# Shaping a nanobody against a TIGR02301 family protein

The target, a TIGR02301 family protein from Methylobacterium: MHHRRNVTTRHAASLWAAAVIVLVAATAQGQEAPDVPAPKRNAAKLAGLVGFVNINCDKLRTDQDRFKSVIRSMGVDPDELDRDALLLQAQSYLAAYQKDVPGSCQKADELFGRSGRIIPGVFLAR

The starting binder, a nanobody of 118 residues: EVQLVESGGGLVQAGGSLRLSCAASGSISSSLAMRWYRQAPGKQRELVASIFFDGRTDYVDSVKGRFTISRDNAENTLYLQMNSLKPEDTAVYYCWDKRKLYSDESYWGQGTQVTVSS

The predicted pose of the binder on its target:
């Protein structure tokens, strides 16, 4: 009833004060595989493919300005793709593409090449 | 900016072994891929071996079973162990490092000569 009853829980050495943030350590330590928001995940997927193409696909080159423009249109800063969790996720996609180099080079051109079905112009003929 | 310096080349008889080293001026733990290339006189530079950030390796068929690529992140050094050397392995060997995911930029060493006499 009184605003004094709104007192901080500091006095309640009872349950409240101990409303201990049972920040059970478990919650803080679940970072070994953090979820990445879908826009950042899609950006990492494309960045992994670009890295794969730059390493493995002799007939293709990346239009870096076009790539960066596409990443920005996803709402992602391209500079984030070379550090921290996004880099690790992009590397993971790159490793997956490495499992079928000829097929992945063909898909990169088909989906993202000059006439790419999903996003044209990310890759160009070398 | 990364500088790469190869060493360990030289003259060796066929059947012999050499270990090439490539010392990097910066950390290689962030490298996306590192490679050895070679160029024999009058020929185009060719890929020899690759090692990726996840430790996966790949080799050109002519060196499989004879050459081993490896890296030591603590020493910032890439290696090529070359066994059972043949005269056709005679070339300048180059270290290569790709650090940025989306950039075309890669870094090359100056090369080290390997000469295999029959």
């Amino acid at each position: 009833m009184h605003h004094r009853r709104n007192v901080t829980t500091r006095h309640a050495a009872s349950l409240w004060a101990a409303a201990v943030i049972v920040l059970v350590a478990a919650t803080a330590q679940g970072q070994e595989a953090p979820d990445v928001p879908a826009p950042k995940r899609n950006a990492a997927k494309l960045a992994g493919l670009v890295g794969f193409v730059n390493i493995n696909c002799d007939k293709l080159r990346t239009d870096q300005d076009r790539f960066k423009s596409v990443i920005r249109s996803m709402g992602v800063d391209p500079d984030e793709l070379d550090r921290d969790a996004l880099l690790l996720q992009a590397q993971s996609y790159l490793a997956a593409y490495q499992k079928d180099v000829p097929g992945s080079c063909q898909k990169a051109d088909e989906l993202f090449g000059r006439s790419g079905r999903i996003i044209p112009g990310v890759f160009l003929a070398r | 900016e990364v500088q790469l310096v190869e060493s360990g080349g030289g003259l060796v008889q066929a059947g012999g072994s050499l270990r090439l080293s490539c010392a990097a001026s910066g950390s290689i733990s962030s490298s996306l891929a590192m490679r050895w290339y070679r160029q024999a006189p009058g020929k185009q530079r060719e890929l020899v071996a690759s090692i990726f950030f996840d430790g996966r390796t790949d080799y050109v068929d002519s060196v499989k079973g004879r050459f081993t690529i490896s890296r030591d992140n603590a020493e910032n050094t890439l290696y090529l162990q070359m066994n059972s050397l043949k005269p056709e392995d005679t070339a300048v060997y180059y270290c290569w490092d790709k650090r940025k995911l989306y950039s075309d930029e890669s870094y090359w060493g100056q090369g080290t000569q390997v000469t295999v006499s029959s």

The site lies on the target's helices. It mixes nonpolar residues, including Ala47, Ile55, Phe67, Leu81 and Leu87, with polar ones such as Asn54, Gln64, Gln91 and Gln98. Numbering runs sequentially along each chain and follows no antibody scheme.

All structures and binding outcomes here are computer predictions, not measurements. Each mutant is compared with the parent sequence, the best design up to that point.

## Aromatic residues in the three loops

The first mutant combines F53S in CDR2 with Y102K in CDR3, and computed binding goes down. Neither it nor the starting binder has a reliable placement on the target, so contacts cannot explain the drop.

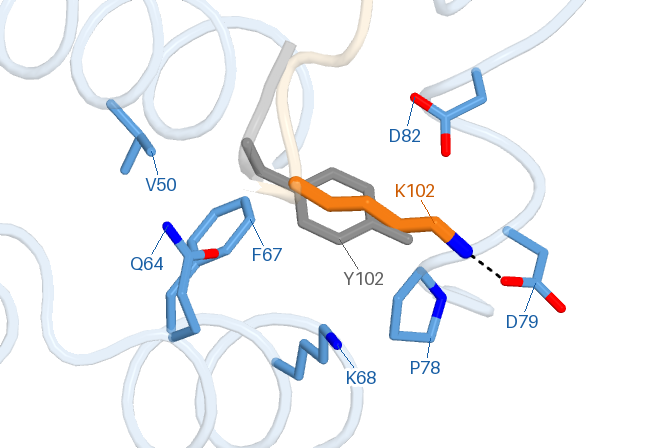
Y102K is shown near target Phe67, Lys68 and Asp82, with the old side chain gray, the new one orange and target residues blue. These views use one predicted model apiece and draw its polar contacts as dashes; the discussion ignores those that don't recur across predictions.

With L32W, F53S and Y102F, the binder scores above the parent sequence, and all three swaps are kept. A defined pose appears: Trp32 in CDR1 rests against target Gln91, while Phe102 meets target Ala47, Leu81, Leu87 and Ala90 and hydrogen-bonds through its backbone to Gln64. Ser53 makes no lasting contact. A ring without a hydroxyl plausibly suits that nonpolar patch, though no single swap can take the credit.

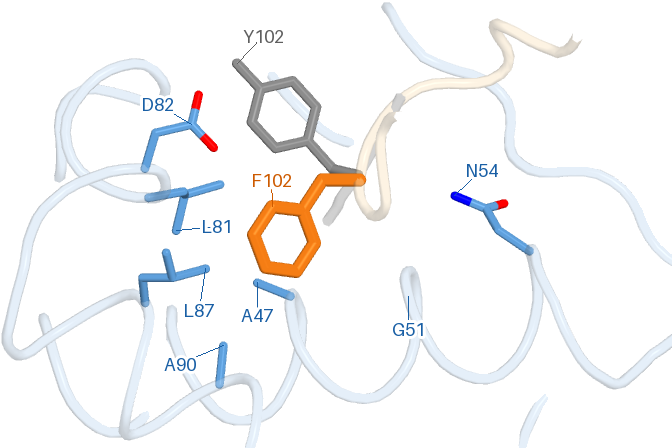
Y102F is drawn with target Ala47, Leu81, Leu87 and Ala90.

## CDR2 and CDR3 around target Asn54 and Ile55

Pairing F52S with L101F sends computed binding far down. In the parent sequence, Phe52 and Leu101 both lean on target Ile55, and Leu101 also reaches Gly51 and Leu94. The mutant has no dependable pose, perhaps because serine removes nonpolar surface or the new ring fits poorly.

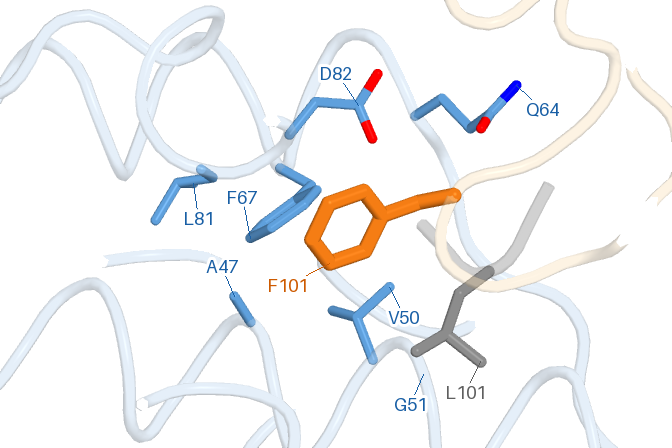
L101F appears among target Ala47, Val50, Gly51 and Phe67.

D54S alone is predicted to bind far more weakly. The binder's Asp54 only grazes target Gln98, which does little to explain why the pose becomes uncertain without it.

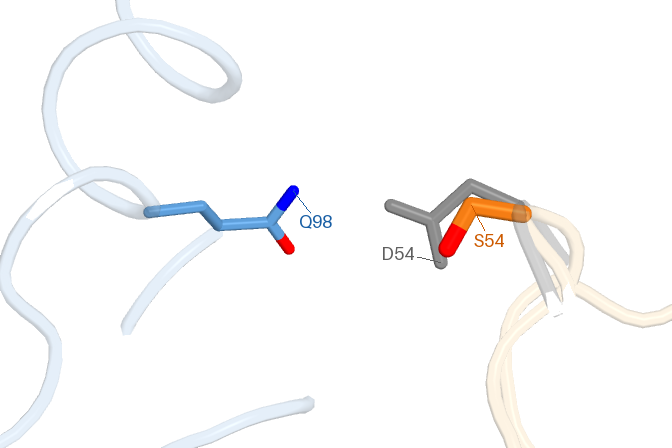
D54S is overlaid on the parent's pose beside target Gln98.

The mutant carrying K98Y and L101I scores far below the parent sequence and cannot be placed reliably. Before the swaps, Lys98 brushes target Asn54 and Ile55, and the Leu101 backbone hydrogen-bonds to that asparagine. Added bulk or altered branching might disturb this arrangement.

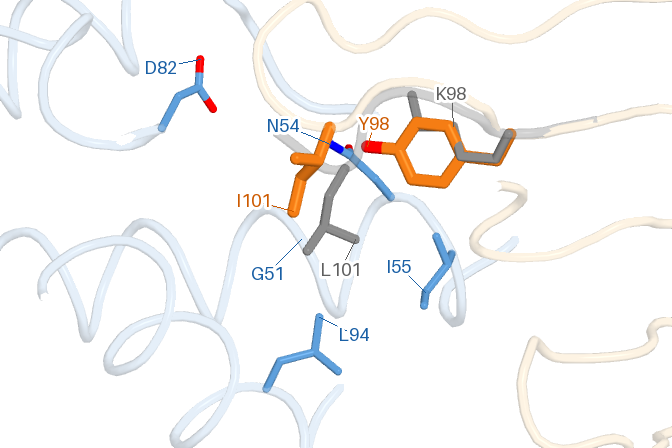
L101I and K98Y are overlaid on the parent's pose near target Gly51, Asn54 and Ile55.

When D54S, K98Y and S106Q come together, computed binding goes up, giving a new parent sequence. Tyr98 lies against target Asn54 and Ile55 and hydrogen-bonds to the former, as suits a ring with a polar tip. Ser54 skims target Ala95, and position 106 has no steady contact before or after.

The pose also shifts. The Ser30 backbone gains a hydrogen bond to target Gln91, and Trp32 covers target Gly48 and Gly51. Binder Arg56 loses its bond to target Asn56. Leu101 leaves target Gly51 and Asn54 for Ala47, Val50 and Phe67, while Phe102 now sits among target Phe67, Lys68, Ile71, Pro78 and Leu81. Two of these swaps appear in earlier losing mutants, so their effects seem to depend on the surrounding sequence.

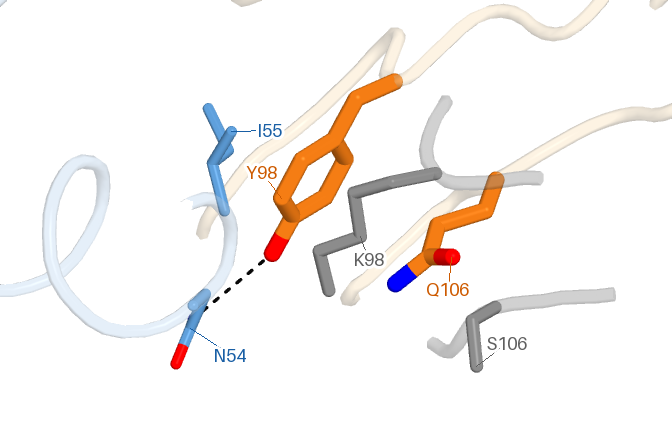
K98Y and S106Q are shown with target Asn54 and Ile55.

Together, F52Y, L101F and F102E lower computed binding sharply, leaving no clear pose. The parent's Phe52 contacts target Ile55 and Gln98, while Leu101 and Phe102 share target Phe67. Putting a charged glutamate in a largely nonpolar patch is a likely cost, although the other swaps may contribute.

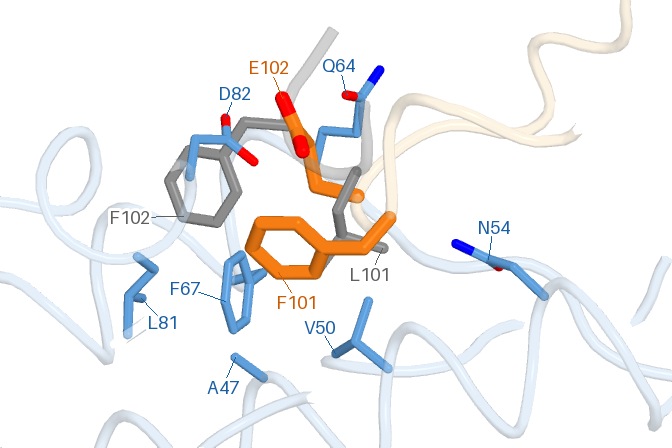
L101F and F102E are drawn near target Ala47, Val50, Phe67 and Leu81.

## CDR1 and CDR2 along the target's Gln91 helix

S30E, S53P and S54V yield a mutant predicted to bind more weakly. Glu30 touches target Leu87 but lacks the backbone bond Ser30 makes to Gln91, which now bonds to binder Ser29 and Ser31. Pro53 stays against target Gln91, and Val54 presses on Ala95. Trp32, however, loses both target glycines, which may outweigh the gains.

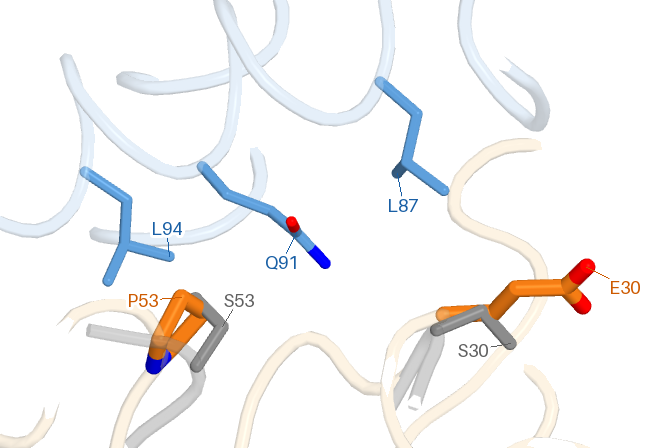
S53P and S30E appear beside target Leu87, Gln91 and Leu94.

Computed binding falls steeply with R35P, R56L and S103M. In the parent sequence, Arg35 and Arg56 hydrogen-bond to the target backbone at Ile55 and Gln98 respectively, while Ser103 has no stable partner. Neither proline nor leucine can donate such side-chain bonds, a possible reason the mutant finds no settled pose.

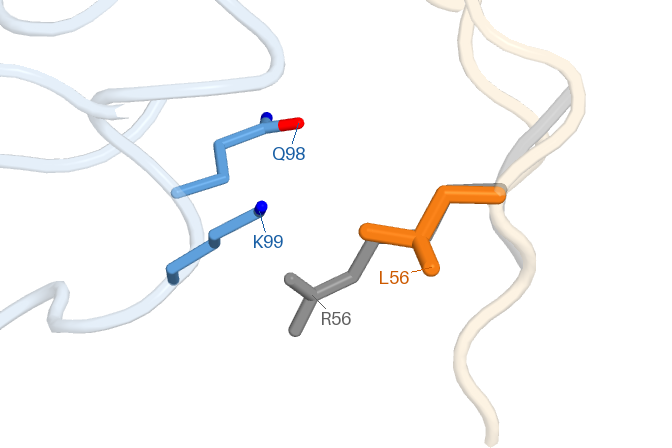
R56L is overlaid on the parent's pose near target Gln98 and Lys99.

The combination of S31R and R56N scores far below the parent sequence, with no trustworthy placement. Ser31 only brushes target Gln91, whereas Arg56 both lies against Gln98 and bonds to its backbone. Asparagine may be too short for that role, or arginine too large at position 31.

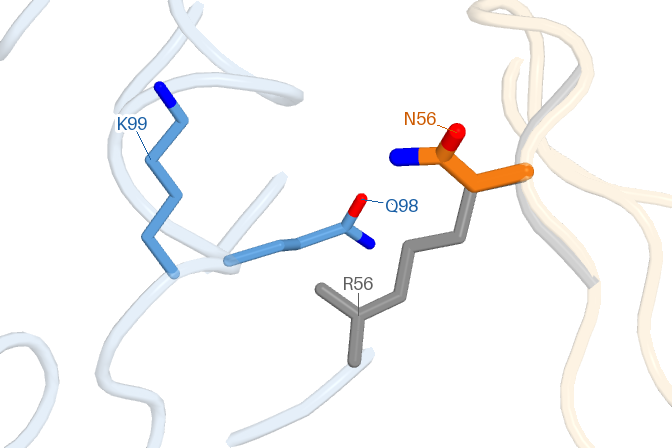
R56N is overlaid on the parent's pose beside target Gln98 and Lys99.

The single swap S54D drives computed binding far down, and the pose becomes uncertain. The light contact of Ser54 with target Ala95 offers little explanation. Since the opposite swap is also costly in an earlier parent, the preference here probably depends on how the binder sits.

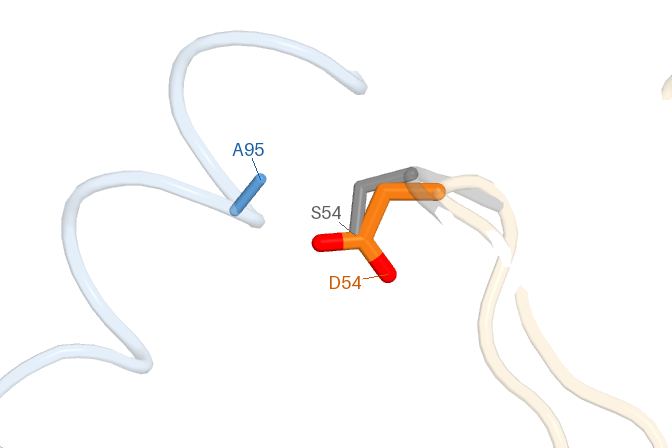
S54D is shown next to target Ala95.

A binder with W32L and F102Y is predicted to bind much more weakly and lacks a clear pose. The parent's Trp32 spreads over target Gly48, Gly51, Leu87, Ala90, Gln91 and Leu94. Glycines leave room on a helix for a broad ring, which leucine may not replace, and tyrosine adds a hydroxyl to the mostly nonpolar surroundings of Phe102.

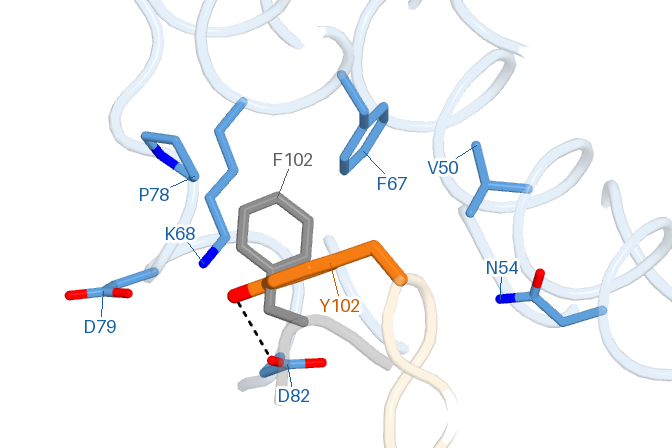
F102Y is drawn with target Phe67, Lys68, Pro78 and Asp82.

On its own, S53Q scores far below the parent sequence. Ser53 fits against target Gln91, and a longer side chain may crowd that spot, although the mutant gives no reliable pose to confirm it.

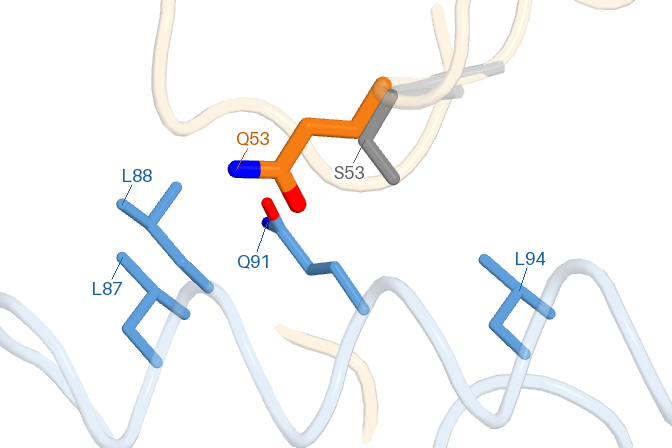
S53Q is overlaid on the parent's pose near target Leu87, Leu88, Gln91 and Leu94.

## CDR3 near target Gln64, Phe67 and Asp82

F52S, S54V and L101W bring computed binding down a long way, with no dependable pose. Serine removes the ring that meets target Ile55 and Gln98, and tryptophan may overfill the space Leu101 occupies beside target Ala47 and Phe67. Val54 is compatible with a defined pose in an earlier mutant, making it a less obvious suspect.

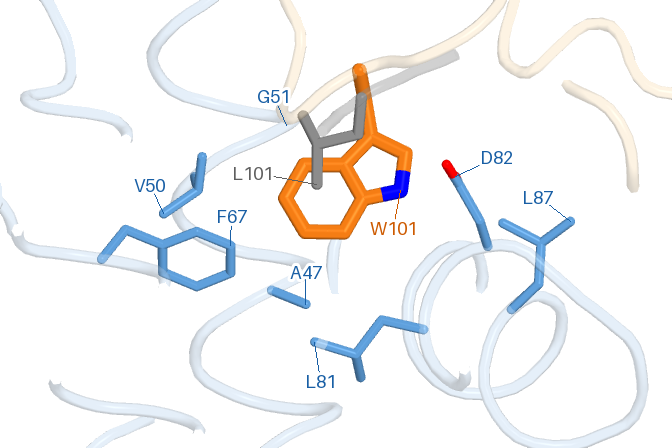
L101W appears among target Ala47, Val50, Phe67 and Leu81.

With L101I alone, the binder is predicted to bind more tightly and becomes the parent sequence. Ile101 gives up target Val50 but keeps Ala47, Phe67 and the backbone bond to Gln64, and adds a backbone bond to Asp82. Elsewhere, the Ser31 backbone bonds to target Gln91, and Trp32 loses target Leu94. Branching nearer the backbone may position the loop better in this pose, a benefit not seen when the swap accompanies K98Y in an earlier parent.

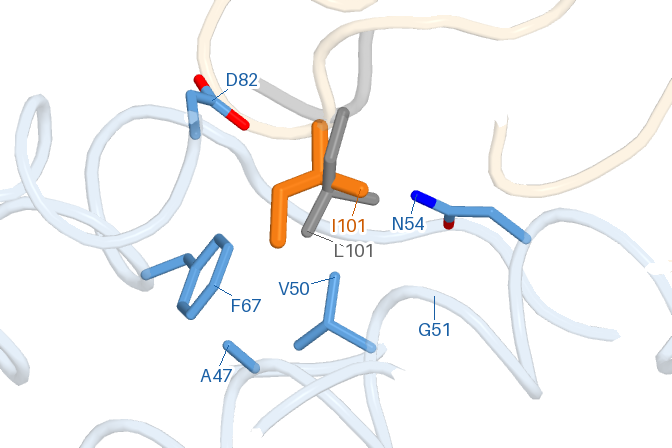
L101I is shown with target Ala47, Val50, Phe67 and Asp82.

Combining K100S, I101L and F102Y puts the mutant far below the parent sequence, without a clear placement. The swaps remove the lysine lying against target Asp82, undo the favorable isoleucine and add a hydroxyl to the ring beside target Phe67. Any of these could contribute.

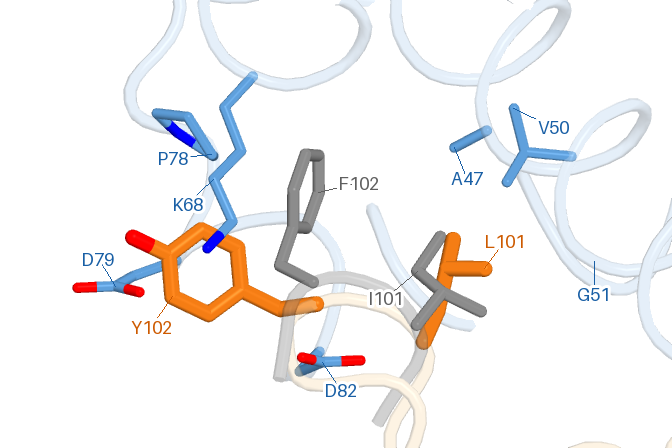
F102Y and I101L are drawn near target Ala47, Lys68, Pro78 and Asp82.

D104E and E105T raise computed binding, and both are kept. Asp104 only grazes target Gln64, and neither Glu105 nor the two new residues touch the target steadily. The loop loses a negative charge, but direct contacts do not explain the gain.

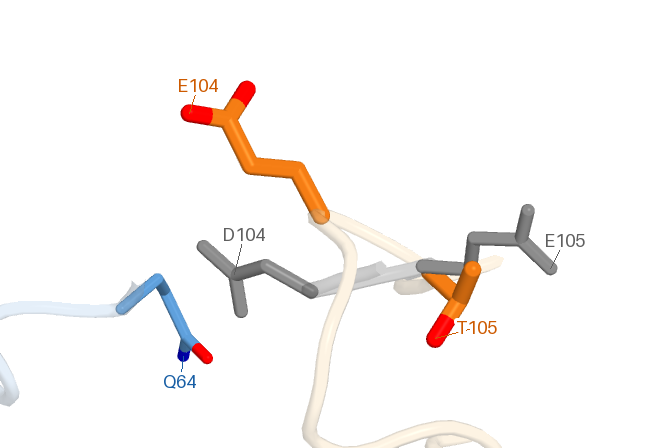
D104E and E105T are shown with target Gln64.

## The whole interface

This last mutant is the best design overall and scores far above the start. It carries L32W, F53S, D54S, K98Y, L101I, Y102F, D104E, E105T and S106Q.

Its sequence: EVQLVESGGGLVQAGGSLRLSCAASGSISSSWAMRWYRQAPGKQRELVASIFSSGRTDYVDSVKGRFTISRDNAENTLYLQMNSLKPEDTAVYYCWDYRKIFSETQYWGQGTQVTVSS

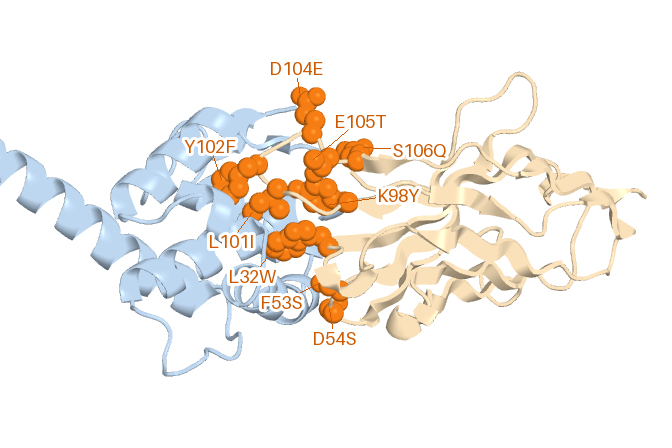
The final complex shows the target in pale blue and the binder in pale orange, with side chains that differ from the start as orange spheres.

The predictions favor a binder with two nonpolar anchors: a broad Trp32 over target Gly48 and Gly51, and Ile101 with Phe102 in the patch around target Phe67. The rings of Phe52 and Tyr98 cover target Ile55, and Lys100 lies against target Asp82. Hydrogen bonds complete the interface, from Tyr98 to target Asn54, from Arg35 and Arg56 to the target backbone, and from the Ser30 backbone to target Gln91. In this pose, small serines are preferred at binder positions 53 and 54, with Ser54 now bonding to target Gln98.

The clearest swaps to avoid in this pose are S53Q and S54D, each tested alone. The predictions also disfavor an aromatic ring at binder position 101, a charge or hydroxyl at 102, smaller residues at 32 or 52, and loss of either arginine, though that evidence comes only from mutants with several swaps.